Our target is a START domain-containing protein from Glaciecola.

Target sequence: MNKSLVAKDIISKGSKWLILLLVAFAPLVNAAKEQPAIDISIIDIDGQWQVEAKMQIQLSAVDFIKLLDSAPKNCSWMHNCKSVTLLKKSEENVREIQTRFDSPWPFSDRLMLTKSVIEYNQDHSEVAVYVSESGLLPSADELNNTVLVKNPKGTWRVSRVGEHYELSYIGSADADIAIPAFLLKHTLLSATQKTFENIYRLSLSKIKDAQ

Starting binder: MTRRERYKRLLREVADDLEDDKGEDSPEVAGLRRLASDDDESTADMLKAFIESLISMLGMGELKAALAEQEAEEAQ

Modelled complex:
Amino acid sequence: MNKSLVAKDIISKGSKWLILLLVAFAPLVNAAKEQPAIDISIIDIDGQWQVEAKMQIQLSAVDFIKLLDSAPKNCSWMHNCKSVTLLKKSEENVREIQTRFDSPWPFSDRLMLTKSVIEYNQDHSEVAVYVSESGLLPSADELNNTVLVKNPKGTWRVSRVGEHYELSYIGSADADIAIPAFLLKHTLLSATQKTFENIYRLSLSKIKDAQ
Amino acid sequence: MTRRERYKRLLREVADDLEDDKGEDSPEVAGLRRLASDDDESTADMLKAFIESLISMLGMGELKAALAEQEAEEAQ
């Protein structure tokens, strides 16, 4: 009953009254309460965990690639990301990057070196990003106190589904030697869930303005 | 089994896995093994820090799920 009347007042007025009310009620609520519907699962394929996730997003394919390319400046949308370094941009659609993830005591940070190949469809309404292990090697200093993630693989996709976009991810890596096996599955699930939640929140905060 | 005893068992498993990577003489492994001993008061702050680290990595929901899976596997 009340929501339609309030919506009309907001649209018709666009006034300082409505802005003041939203600021008074909304700052924590808008930031914290909206939760995406993330479809996430994990399966065992040939002794490796493979995580799969998807959700509806407000980012276009082009805007999602801009988010990925912004990671060297700010990677906080990836759960526990400490830094991203662009190592090589050999072609317009290829990136080789180093990503370092924070781990709390007593665990070591993770280091991941990946090659991403970006493929749009013809009208750029959809994109796939194929992620594989980079052939580049980290320096000895960068390996110090880190665990190198072996054989990272993944695929990001942004697809148009009706009037909205869908982000999907499939990812895996070889077993990690510095985490007990029974925790690894749950670490992968948690990291994926948190990363998708962060992307969702960025999509609501009008990622267009960040360009 | 109490929650504290469950976390101490987890500490021993983490120490065993880290030992393969860092060696038994590493400060991390030695600290975890000392923490897993039955020394209540001298280890309370470190046990809390370890639990907070697990919550930071996993979140409370996945941590509970991991402990439940571990318990079920040990009962087999």

Every structure and outcome here was predicted by a model, and none was measured at the bench.

We began with Asp17Ala, and per the model, binding moved upward from the start. On the binder's first helix, aspartate had rested against target Pro180, whereas alanine also nestled against target Ala178 and Ile179. A methyl group probably suited this nonpolar loop better than a charge, which is costly to take out of water. Ala17 was carried forward.

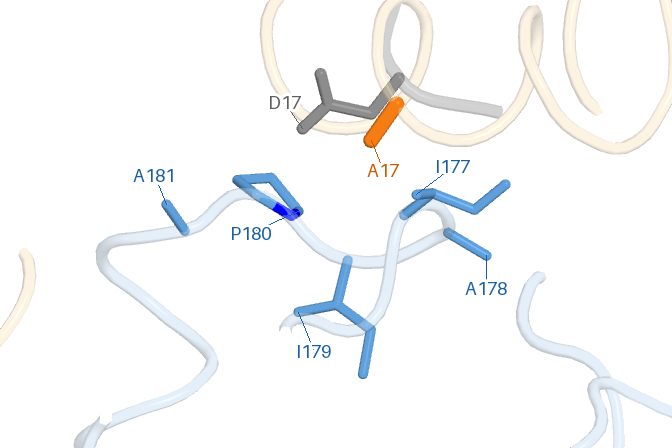
Asp17Ala beside target Ala178, Ile179 and Pro180, with the old side chain gray, the new one orange and the target blue. The close-ups each come from a single predicted structure, whose polar contacts are dashed; a bond that most other predictions lack is treated as absent in the text.

Relative to the best design so far, Val14Ile/Met57Glu was predicted to strongly disfavor complex formation. Binder Val14 had touched target Phe107 and Pro180, while Met57, on the third helix, lay against target Pro104 and Phe107. The variant could not be placed reliably. Extra bulk or a charge beside those rings could have been responsible, and both mutations were dropped.

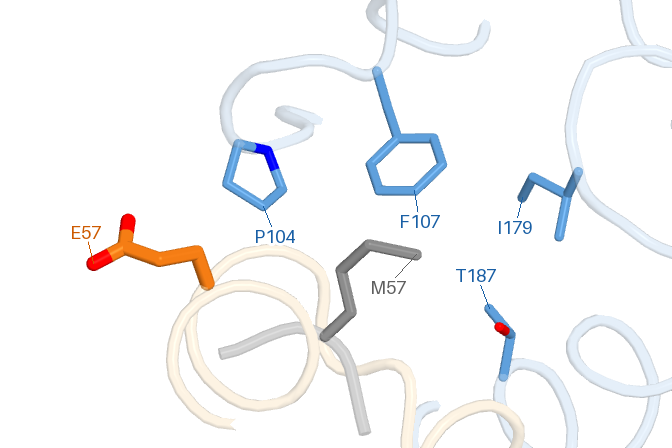
Met57Glu overlaid on the earlier pose, near target Pro104 and Phe107.

The modelled interaction between the target and the Leu58Lys/Glu62Asp variant suffered badly, leaving no trustworthy structure. Binder Leu58 had leaned on His186 and Thr187 in a target helix, and binder Glu62 had hydrogen-bonded to that histidine. Lysine may have buried a charge, or the shorter aspartate may have fallen out of reach.

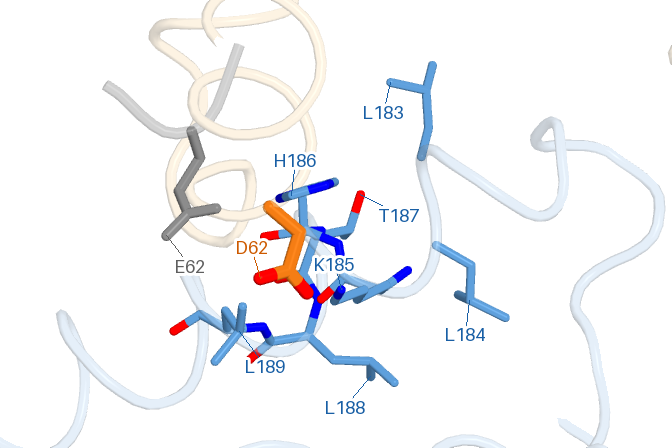
Glu62Asp overlaid on the earlier pose, near target His186 and Leu189.

Introducing Ser53Glu/Met57Glu sharply lowered predicted binding, and the new contacts were uncertain. On the binder's third helix, Ser53 had sat against target Pro104 and hydrogen-bonded to the backbone of target Trp105, a snug arrangement that glutamate would struggle to copy. Both variants carrying Met57Glu had now fared poorly, suggesting that this patch disliked charge, though that mutation was never tested alone.

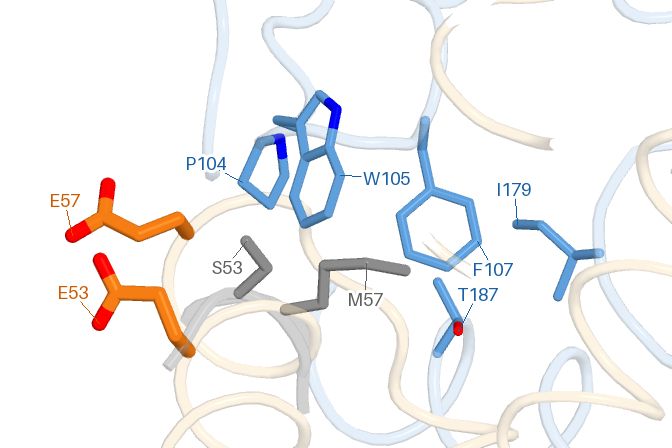
Ser53Glu/Met57Glu overlaid on the earlier pose, near target Pro104, Trp105 and Phe107.

When Ala17Gly/Lys64Leu was applied to the binder, computed binding went down. Alanine's packing along target Ala178 to Pro180 dwindled to a graze of Ala178. Binder position 64, on the fourth helix, had no lasting contact with either side chain. The lost methyl group, along with glycine's tendency to loosen helices, seemed the likelier cause.

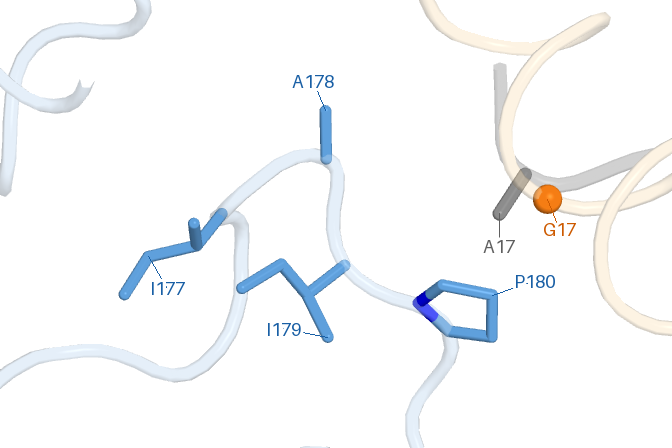
Ala17Gly beside target Ala178, Ile179 and Pro180.

After Ala17Gly/Leu58Glu, the model put binding far below the best design so far and found no convincing arrangement. The binder again gave up its methyl group against the target loop, and this time also the leucine against target His186 and Thr187. The steeper fall hinted that a charge at position 58 added its own penalty.

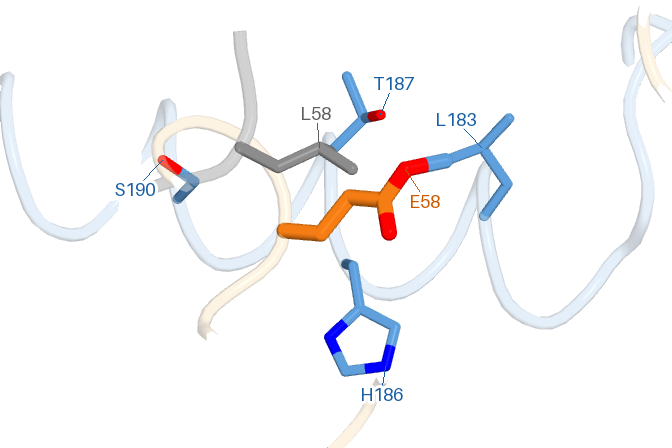
Leu58Glu beside target His186, Thr187 and Ser190.

Ala17Asn/Glu62Thr seemed, in the prediction, to disfavor complex formation. Binder Asn17 gained hydrogen bonds to the target backbone at Ile177 and Ile179, but no longer lay against Pro180. Binder Thr62 still touched target His186, without glutamate's hydrogen bond or its contact with target Leu189. Elsewhere, binder Leu10 and Asp21 lost touch with target Leu183 and Ala178, respectively. Apparently the new hydrogen bonds did not repay these losses, and Ala17 and Glu62 stayed.

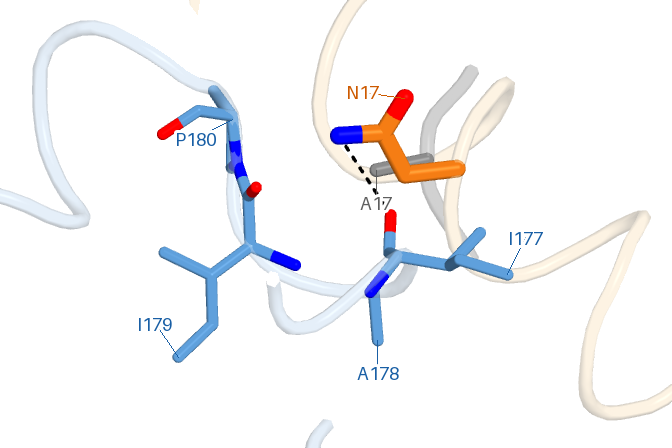
Ala17Asn beside target Ile177, Ala178 and Ile179.

For the Asp16Glu variant, the predicted interaction suffered greatly. This first-helix aspartate had made no persistent contact with the target, and glutamate added only a methylene group, yet no dependable complex emerged. The contacts did not explain this result.

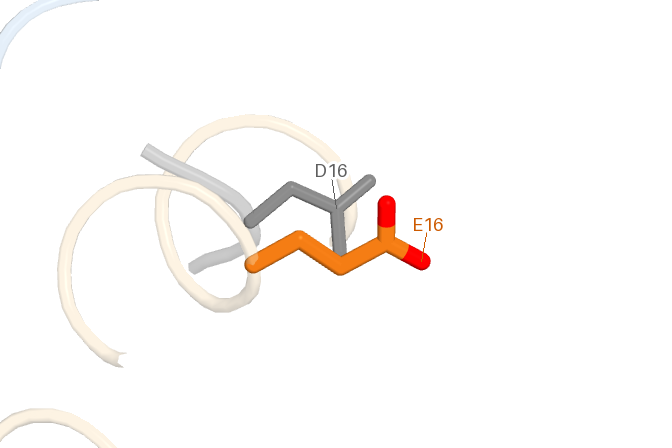
Asp16Glu overlaid on the earlier pose, with no target residue close enough to draw.

Introducing Leu10Tyr/Ala66Tyr lowered computed binding by a wide margin and left the binder's placement unclear. Leu10, on its first helix, had met target Phe182 and Leu183, while Ala66, on its fourth, met target Phe182 and His186. Large aromatic rings converging on the same phenylalanine may simply have lacked room.

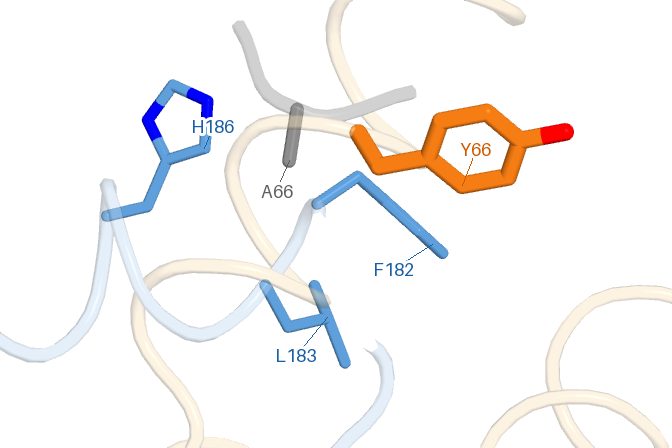
Ala66Tyr overlaid on the earlier pose, near target Phe182 and His186.

With Lys22Met/Ser56Leu applied, expected binding went down steeply, and the model settled on no reliable complex. Binder Lys22 had hydrogen-bonded to target Ser108, a role methionine's side chain could hardly fill. Binder Ser56 had only brushed target His79, Pro104 and Lys194. The lost polar partner or added bulk at that partly polar rim could have mattered.

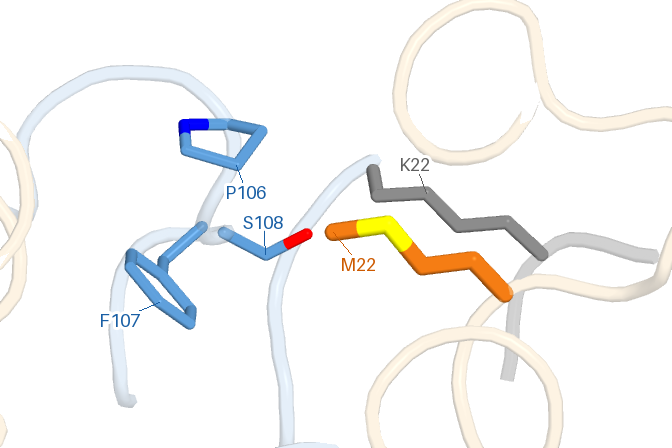
Lys22Met overlaid on the earlier pose, near target Pro106, Phe107 and Ser108.

Per the model, binding after Ala49Val/Ala65Gln moved upward from the best design so far, which still carried only Asp17Ala. Both alanines had scarcely reached the target. Now Val49, on the binder's third helix, pressed against target Trp105, and Gln65, on the fourth, against target His186. The longer side chains plausibly filled spare space beside these rings. Their contributions could not be separated, and both were kept.

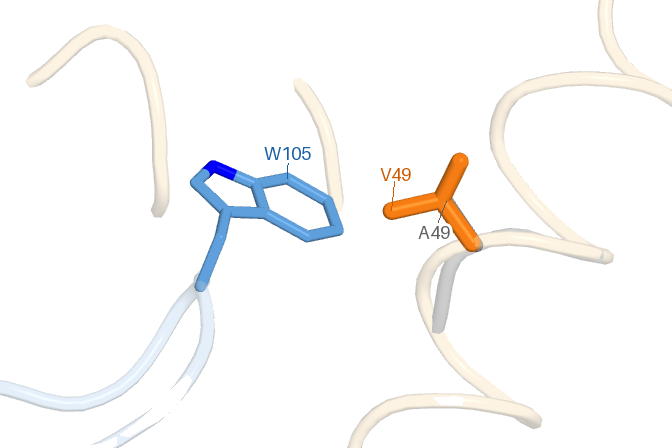
Ala49Val beside target Trp105.

Relative to that design, Leu10Val/Val14Thr was predicted to favor complex formation. On the binder's first helix, Val10 retained target Phe182 but let go of Leu183, while Thr14 touched target Phe107 and Pro180, as the similarly shaped valine had. Compact side chains may have let the helix settle more comfortably, but the contacts gave no clear reason for the gain. Both mutations were carried forward.

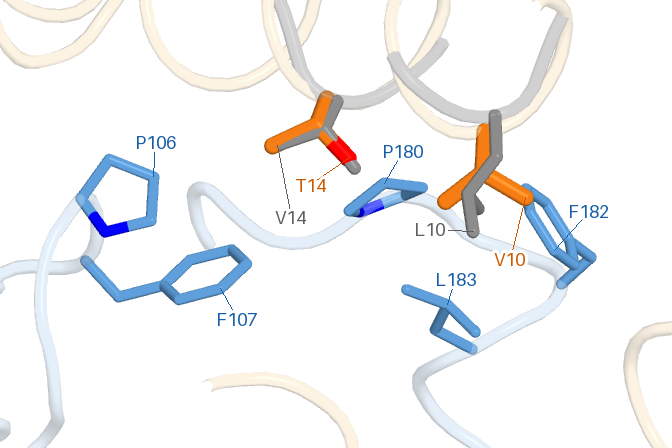
Leu10Val/Val14Thr near target Phe107, Pro180 and Phe182, with the old binder overlaid on the new pose.

The modelled interaction with the Glu13Trp/Ser53Phe variant suffered severely, and its geometry was left in doubt. Binder Glu13 had lain across target Pro180 and Phe182, where tryptophan might have been too bulky. Phenylalanine, like glutamate earlier, put a much larger group where binder Ser53 approached the backbone of target Trp105, so crowding there could have accounted for both results.

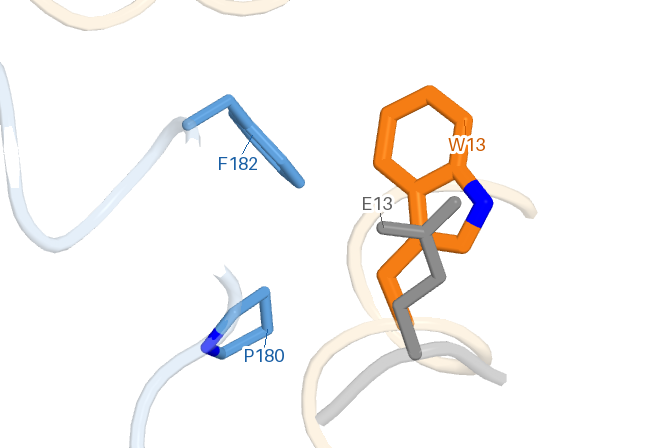
Glu13Trp beside target Pro180 and Phe182.

Introducing Thr14Leu/Arg34Ser greatly lowered predicted binding, with no credible bound structure. Binder Thr14 had fitted against target Phe107 and Pro180, while Arg34, on the second helix, had no regular target partner. Together with the earlier isoleucine variant, this suggested a size limit at position 14, although losing the arginine might have affected the binder's own fold.

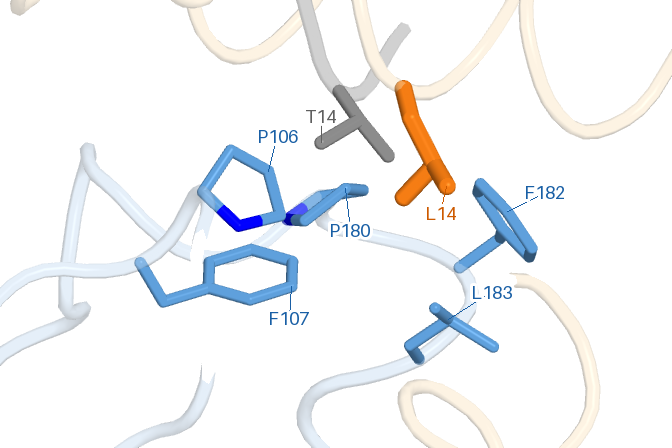
Thr14Leu beside target Phe107 and Pro180.

When Phe50Tyr/Leu58Asn was applied, computed binding went far down, and the binder had no well-defined position. Both mutations made its third helix more polar. Tyrosine added a hydroxyl to the ring that had rested on target Pro106, and asparagine replaced the leucine against target His186 and Thr187. As with lysine and glutamate at position 58, lost hydrophobic packing was a reasonable suspect. Neither mutation was kept.

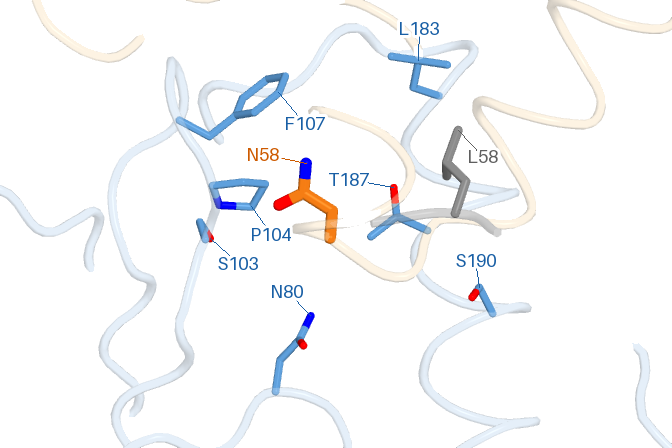
Leu58Asn overlaid on the earlier pose, near target Leu183, Thr187 and Ser190.

So the best design overall carried Leu10Val/Val14Thr/Asp17Ala/Ala49Val/Ala65Gln. It was predicted to bind far better than the start, with a confidently modelled interface.

Final binder: MTRRERYKRVLRETADALEDDKGEDSPEVAGLRRLASDDDESTADMLKVFIESLISMLGMGELKQALAEQEAEEAQ

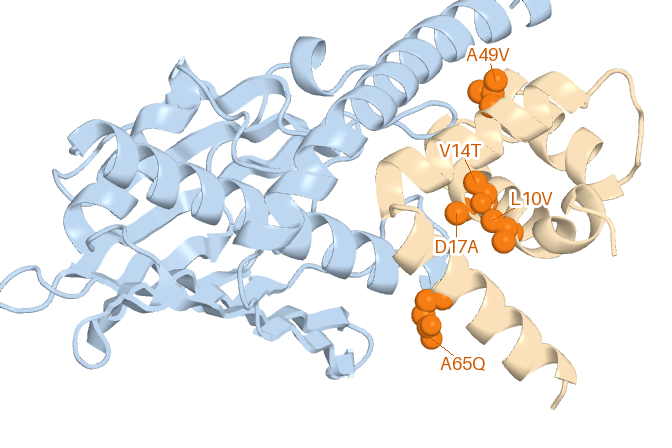
The final complex, with the target pale blue, the binder pale orange and the side chains changed from the start as orange spheres.

What, then, did this target want from a binder? Against target Ala178 to Phe182, the predictions favored compact side chains on the binder's first helix: alanine at 17, valine at 10 and threonine at 14. Of the retained mutations, only Asp17Ala was tested alone.

Around the target loop from Pro104 to Ser108, they favored a nonpolar binder surface of Val49, Phe50 and Met57, with a small Ser53 and a long Lys22 supplying hydrogen bonds. Along the target helix bearing His186, the favored binder offered hydrophobic Leu58, small Ala66 and the long polar side chains of Glu62 and Gln65, while the unvaried Glu69 formed a salt bridge with target Lys185.

As for what to avoid, the predictions went against variants with charge at binder position 57, charged or polar groups at 58, added bulk at 10, 13, 14, 53 or 66, or glycine or polar side chains at 17. Most of that evidence came from paired mutations, and Asp16Glu showed that even a conservative change outside the contact surface could carry a large predicted cost.